# Side-chain changes in a minibinder against toxin Doc

The target is toxin Doc from Micrococcales.

Target sequence: MTFEHLSTSDLLFLFARVEGFRPLVRDLGALESAVERPKTTFGGHSLYPTLSLAAAALMEAINQNHPLVDGNKRLSWIGVAAMYALAGHRNPVVPSDDIVSLTLSVVQHELTLEEIAGELDRLLRKPDGNG

Starting binder sequence: DARELLKKYERILKEFFERYGEYSKDYDGELIEKVEELRERYEDKFENLDEDGSTDEIIEVFLQFLVLAFALFRRYSEDLLEWFKNVIDYLADN

Structure prediction before any mutation:
Amino acid sequence: MTFEHLSTSDLLFLFARVEGFRPLVRDLGALESAVERPKTTFGGHSLYPTLSLAAAALMEAINQNHPLVDGNKRLSWIGVAAMYALAGHRNPVVPSDDIVSLTLSVVQHELTLEEIAGELDRLLRKPDGNG
Amino acid sequence: DARELLKKYERILKEFFERYGEYSKDYDGELIEKVEELRERYEDKFENLDEDGSTDEIIEVFLQFLVLAFALFRRYSEDLLEWFKNVIDYLADN
Repeated sequence: MTFEHLSTSDLLFLFARVEGFRPLVRDLGALESAVERPKTTFGGHSLYPTLSLAAAALMEAINQNHPLVDGNKRLSWIGVAAMYALAGHRNPVVPSDDIVSLTLSVVQHELTLEEIAGELDRLLRKPDGNG
Repeated sequence: DARELLKKYERILKEFFERYGEYSKDYDGELIEKVEELRERYEDKFENLDEDGSTDEIIEVFLQFLVLAFALFRRYSEDLLEWFKNVIDYLADN
């Protein structure tokens, strides 16, 4: 149940080092809103109380809010991978076809939040120590 | 170009671990051991990548290294995380 949230600066740092260039931010408010969405509460309760739901919310929000000029799909995947790593998962190397398929389904509104969360667990839920 | 990207990432990994070895002389053995396990895992993964293959696969391997190192150092201390970020920024820019 324990997991940590990313800051905007963490996400941008990771993106820039993976891509080798700093992203062009189209809408900073859209980016900050997407980063904050997993932390949303209603009536004092988290709307996204598990790692997979919080990560799905981040992925969905980035792809819906379109905060970068280019690279939003990559940004959302970096964010999700980082959340799972912070939660203690070893983050296996995921086949590119699986990443592309999931991300396109998210962008095209083909999956519910729960379905996105289920796919993220399938791809990334690997406790540390099992390389 | 996949070959140039692979060379860049391999250089960053090797230089990062050299700098960590110099930086870590006074750290406890548990952190050193975890960083060594990370080093061995990703050097092996990079050796098995196809230089004429997809840049997407090369990027994903480096992405996984980067997020795991980030998570390890962040959980250990904020000072170590800042050191990690500064070193990676320097290596990526030079």

All structures and binding effects here are model predictions, and experiments might show otherwise.

## 1. Position 60

Glutamine in place of binder Glu60 is predicted to harm binding. The glutamate hydrogen-bonds to target Trp77 and rests against Val93 and Ile99, whereas glutamine trades these contacts for a hydrogen bond to the target's Val94 backbone. Since the side chains are similar in size, the site seems to prefer the carboxylate. The starting sequence remains the working design.

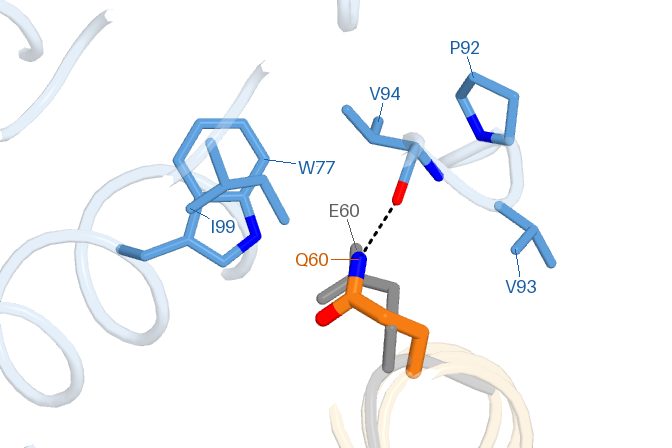
Glutamine (orange) in place of binder Glu60 (gray), with target residues including Trp77, Val93, Val94 and Ile99 in blue. Dashes in these pictures mark polar contacts in a single prediction; only those that persist from model to model count as bonds in the text.

## 2. Positions 60 and 61

With arginine in place of binder Glu60 and serine in place of Val61, predicted binding is far looser than in the working design. Arginine lacks the hydrogen bond to target Trp77 and only grazes Val93 and Ser96, while serine gives up valine's contact with target Val93. The charge reversal is a plausible cause, but the two effects cannot be separated.

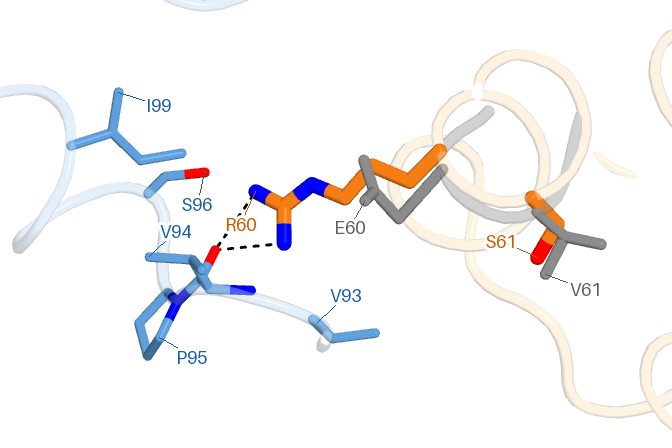
Arginine and serine in place of binder Glu60 and Val61, near target Val93 and Ser96, with the old binder superimposed on the new pose.

## 3. Positions 42 and 60

This mutant has phenylalanine in place of binder Tyr42 and proline in place of Glu60; modelled binding drops. Position 42 loses its marginal contact with target Arg90 and Asn91. Proline cannot hydrogen-bond to target Trp77, scarcely reaches Val93, and may also strain the binder's third helix. Neither change is kept.

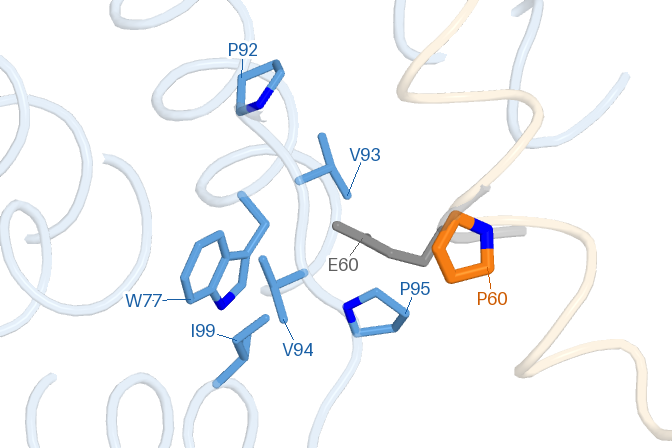
Proline in place of binder Glu60, with target Trp77, Val93 and Ile99.

## 4. Position 67

Tyrosine in place of binder Val67 is computed to be harmful to binding. Valine, midway along helix 3, fits among target Leu14, Ala81, Ala82 and Ala85. With tyrosine the binder shifts, suggesting that the ring is too large for this site. New contacts form, but the hydrogen bonds from binder Tyr9 to the target's Val18 backbone and from binder Glu60 to target Trp77 disappear.

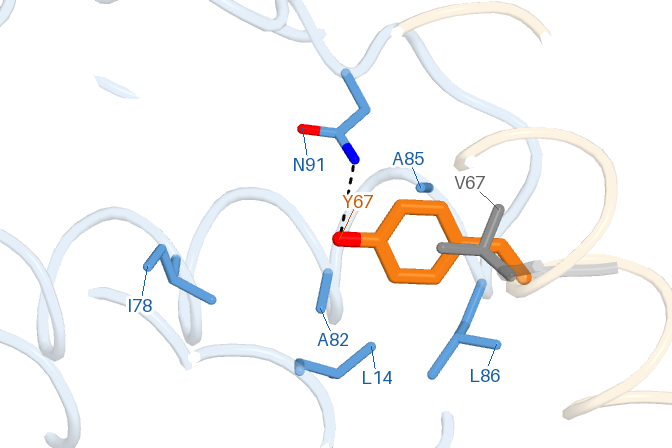
Tyrosine in place of binder Val67, near target Leu14, Ala82, Ala85 and Asn91, with the old binder superimposed on the new pose.

## 5. Position 74

Threonine in place of binder Arg74 is expected to make binding far looser. This helix 3 arginine forms salt bridges with target Glu4 and Asp10, hydrogen-bonds to the His5 backbone and lies against Leu86. The mutant cannot be placed reliably on the target, perhaps because a short, neutral side chain leaves that acidic patch without its main partner.

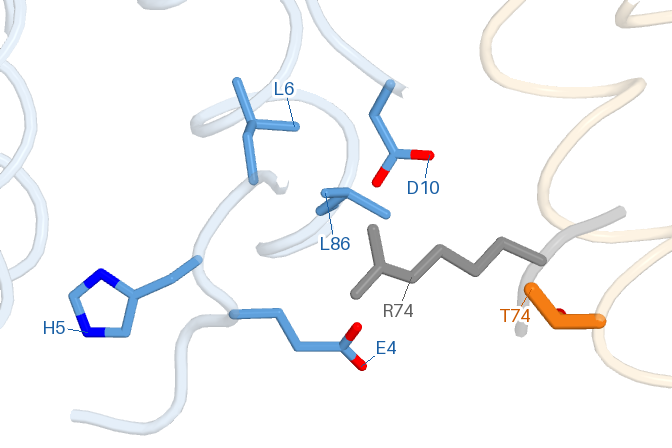
Threonine in place of binder Arg74, overlaid on the earlier pose beside target Glu4, His5, Asp10 and Leu86.

## 6. Positions 64 and 71

With histidine in place of binder Gln64 and leucine in place of Ala71, modelled binding drops sharply. Glutamine hydrogen-bonds to Asn91 in a target loop, whereas histidine only brushes target Ala85, His89 and Arg90. Leucine keeps alanine's contact with target Leu86 but loses Ala85. The bond from binder Glu60 to target Trp77 also goes, so added bulk at either position may unseat helix 3.

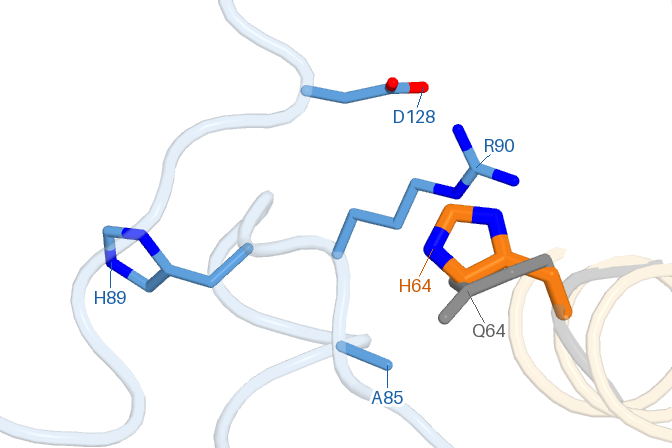
Histidine in place of binder Gln64, near target Ala85, His89 and Arg90, with the old binder superimposed on the new pose.

## 7. Positions 70 and 74

Leucine in place of binder Phe70, together with serine in place of Arg74, is predicted to be very harmful to binding. Phenylalanine covers target Asp10, Leu14 and Leu86, beside the arginine's salt bridges. No dependable arrangement of the complex emerges. Given mutant 5, losing the arginine could be enough, so leucine's share is unknown.

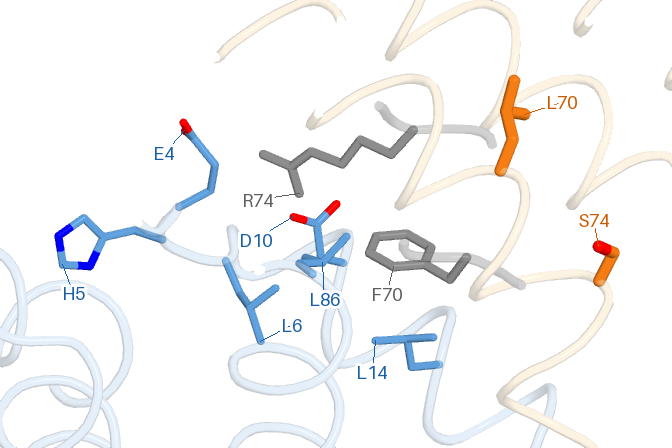
Leucine and serine in place of binder Phe70 and Arg74, with target Glu4, Asp10, Leu14 and Leu86.

## 8. Position 63

Threonine in place of binder Leu63 gives tighter predicted binding than the working design. Leucine presses against target Val18 and Ile78, which the smaller threonine hardly reaches. One helical turn away, however, binder Glu60 gains contact with target Val94, including a hydrogen bond to its backbone. Less bulk may let helix 3 settle better against that loop. This mutant becomes the working design.

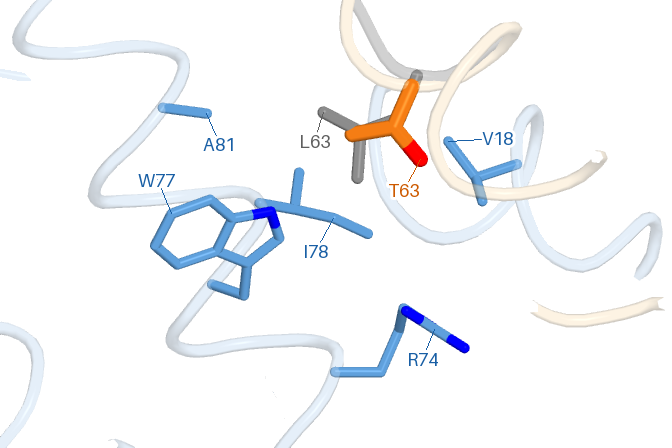
Threonine in place of binder Leu63, with target Val18, Trp77 and Ile78.

## 9. Positions 66 and 89

This mutant carries isoleucine in place of binder Leu66 and histidine in place of Asp89; computed binding falls. Isoleucine still touches target Arg17 but exchanges Leu14 for Val18. Histidine replaces a salt bridge to target Arg17 with a hydrogen bond and packing. Binder Glu60 also loses its new hold on target Val94, which may contribute, though neither change can be singled out.

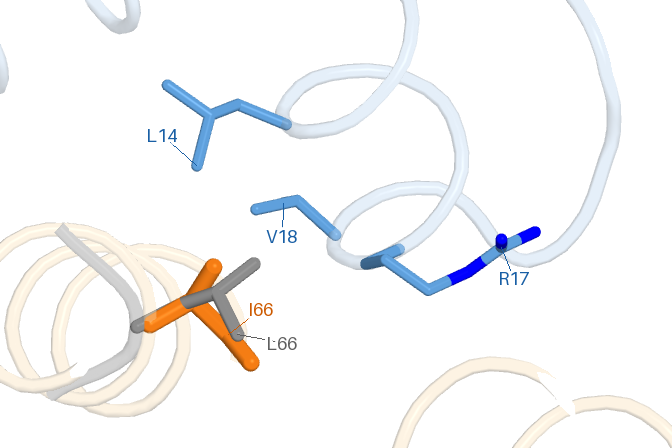
Isoleucine in place of binder Leu66, with target Leu14, Arg17 and Val18.

## 10. Positions 89 and 92

Threonine in place of binder Asp89 and serine in place of Ala92 are together predicted to benefit binding. On helix 4, threonine gives up aspartate's contact with target Phe13 and its salt bridge to Arg17, instead hydrogen-bonding to that arginine and lying against it. Serine touches target Arg17 as alanine does. Elsewhere, binder Arg75 gains a hydrogen bond to the target's Leu86 backbone. The pair may fit better around the arginine, and both changes join Thr63 in the working design.

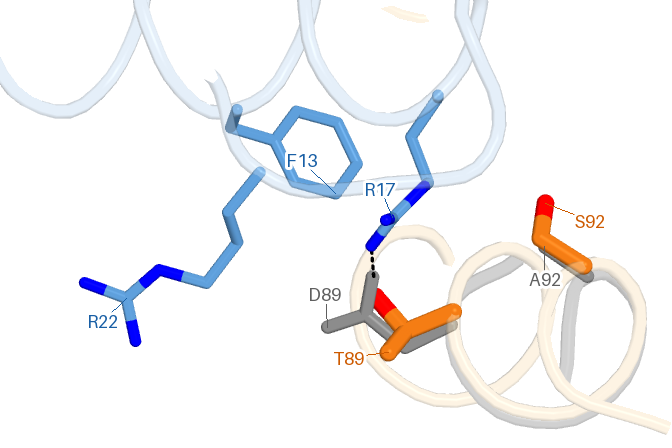
Threonine and serine in place of binder Asp89 and Ala92, with target Phe13, Arg17 and Arg22.

## 11. Position 59

With threonine in place of binder Ile59, predicted binding is practically indistinguishable from that of the working design. Either side chain rests against the target's Arg74, suggesting that this contact does not need isoleucine's larger nonpolar surface. Isoleucine stays.

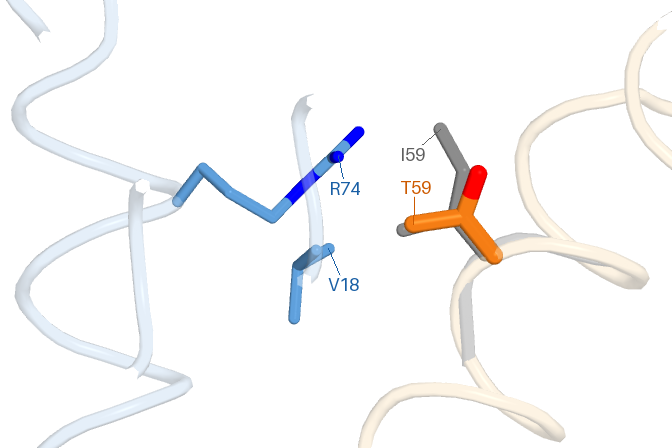
Threonine in place of binder Ile59, with target Val18 and Arg74.

## 12. Position 74

This mutant has lysine in place of binder Arg74; modelled binding holds steady. Lysine preserves the salt bridges to target Glu4 and Asp10 and the contact with Leu86, although binder Arg75 loses its hydrogen bond to the target backbone. Set beside mutant 5, this suggests that positive charge and reach are what matter. The working design keeps arginine.

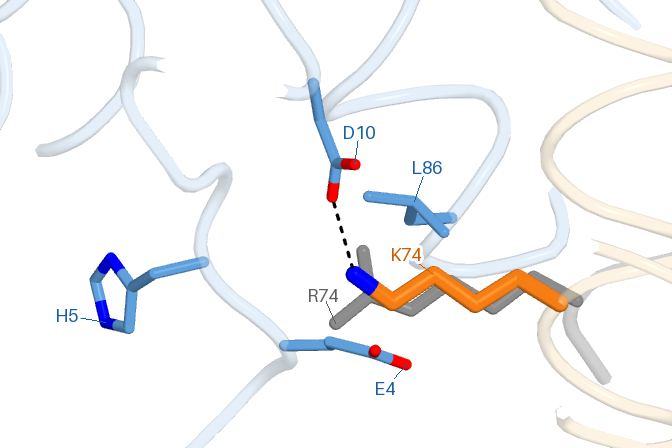
Lysine in place of binder Arg74, with target Glu4, Asp10 and Leu86.

## 13. Positions 70 and 84

Isoleucine in place of binder Phe70 and leucine in place of Phe84 are computed to harm binding severely. In the working design, the first ring lies over target Asp10, Leu14 and Leu86, and the second meets target Phe13. The mutant has no trustworthy placement on the target. Both replacements are hydrophobic, so aromatic size or shape probably matters at one or both positions.

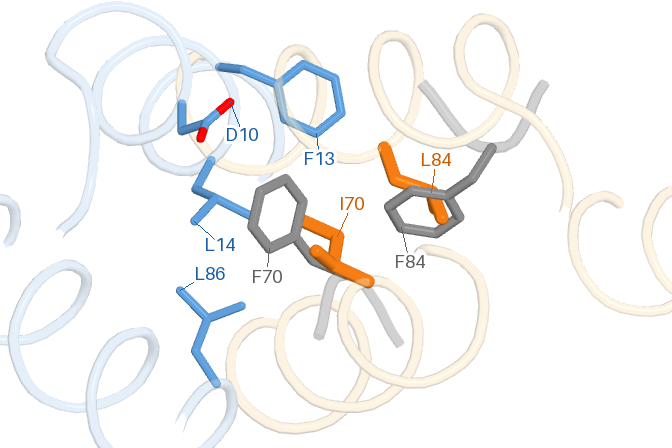
Isoleucine and leucine in place of binder Phe70 and Phe84, overlaid on the earlier pose beside target Asp10, Phe13, Leu14 and Leu86.

## 14. Position 93

Glutamate in place of binder Asp93 is expected to leave binding about as tight as before. The aspartate forms a salt bridge with target Arg17 in the starting complex but only skims it in the working design. The longer glutamate makes similarly faint contact and is not adopted.

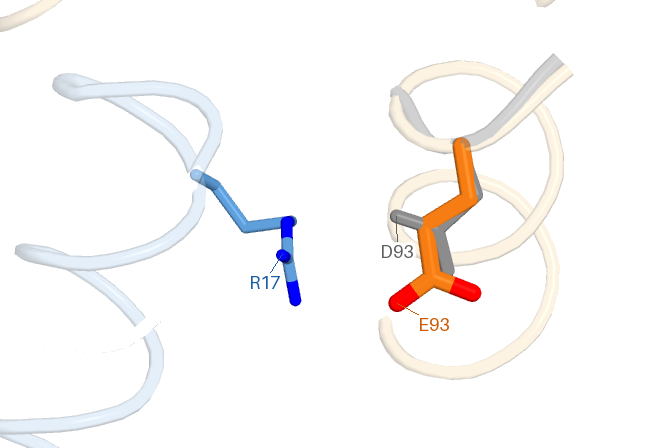
Glutamate in place of binder Asp93, with target Arg17.

## 15. Positions 45 and 57

With glutamate in place of binder Lys45 and aspartate in place of Glu57, predicted binding stays level. Position 45, on helix 2, keeps its contact with target Val93 but loses Gly131. Aspartate turns a glancing contact with target Ser96 into hydrogen bonds. That gain may be offset by lost packing of binder Glu60 on target Val93 and binder Leu68 on target Asn91. Neither change is carried forward.

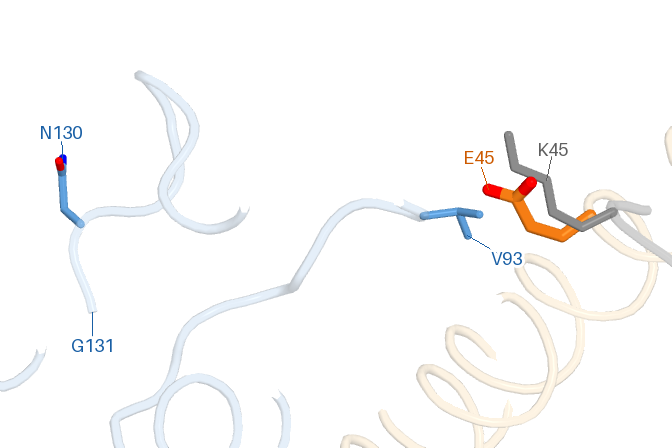
Glutamate in place of binder Lys45, with target Val93, Asn130 and Gly131.

## 16. Positions 68 and 74

Glutamine in place of binder Leu68, with alanine in place of Arg74, is predicted to be highly detrimental to binding. Leucine lies against target Ala85, Arg90 and Asn91, and alanine cannot reproduce arginine's salt bridges to target Glu4 and Asp10. How the mutant sits on the target is unresolved. The lost charge again offers an explanation, leaving glutamine's effect uncertain.

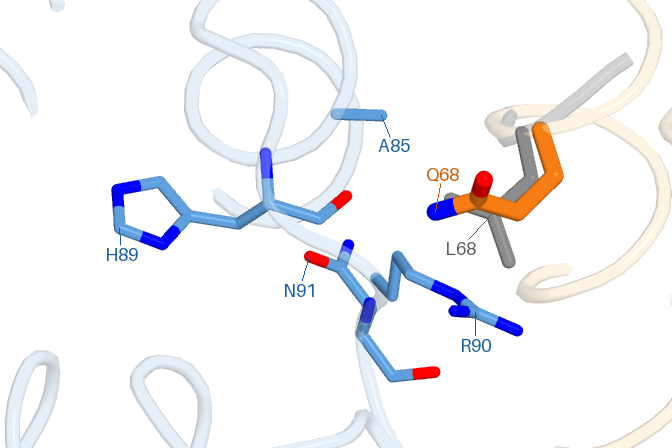
Glutamine in place of binder Leu68, overlaid on the earlier pose beside target Ala85, Arg90 and Asn91.

## What Doc wants from a binder

The best design is mutant 10, with threonine in place of Leu63, threonine in place of Asp89 and serine in place of Ala92. Its predicted binding is far better than that of the starting design.

Final binder sequence: DARELLKKYERILKEFFERYGEYSKDYDGELIEKVEELRERYEDKFENLDEDGSTDEIIEVFTQFLVLAFALFRRYSEDLLEWFKNVITYLSDN

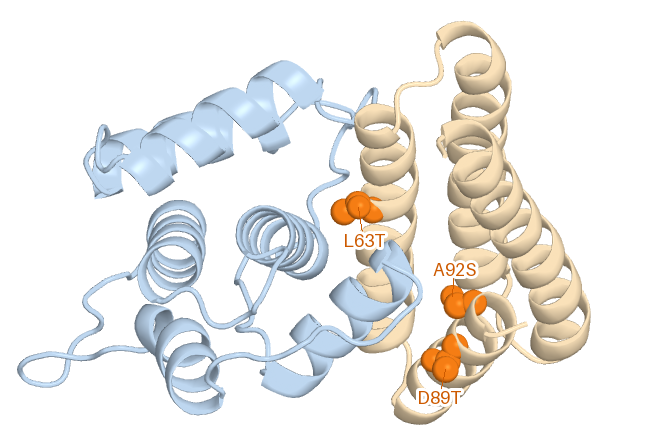
The whole final complex, with the target pale blue, the binder pale orange and the side chains that differ from the start as orange spheres.

The predictions favor an interface carried by binder helix 3, with charged residues toward either end. Glutamate at position 60 engages target Trp77 and Val94, while arginine or lysine at 74 pairs with target Glu4 and Asp10. Between them, compact side chains do better: threonine over leucine at 63, and valine over tyrosine at 67.

On evidence from paired changes only, the predictions also favor keeping binder Gln64 with Ala71 and Phe70 with Phe84, and presenting Thr89 with Ser92 to target Arg17. Binder positions 45, 57, 59 and 93 tolerate the changes tried. The things to avoid are replacing Glu60, putting a short neutral residue at 74, crowding the middle of helix 3, and removing the aromatic rings at 70 and 84 together.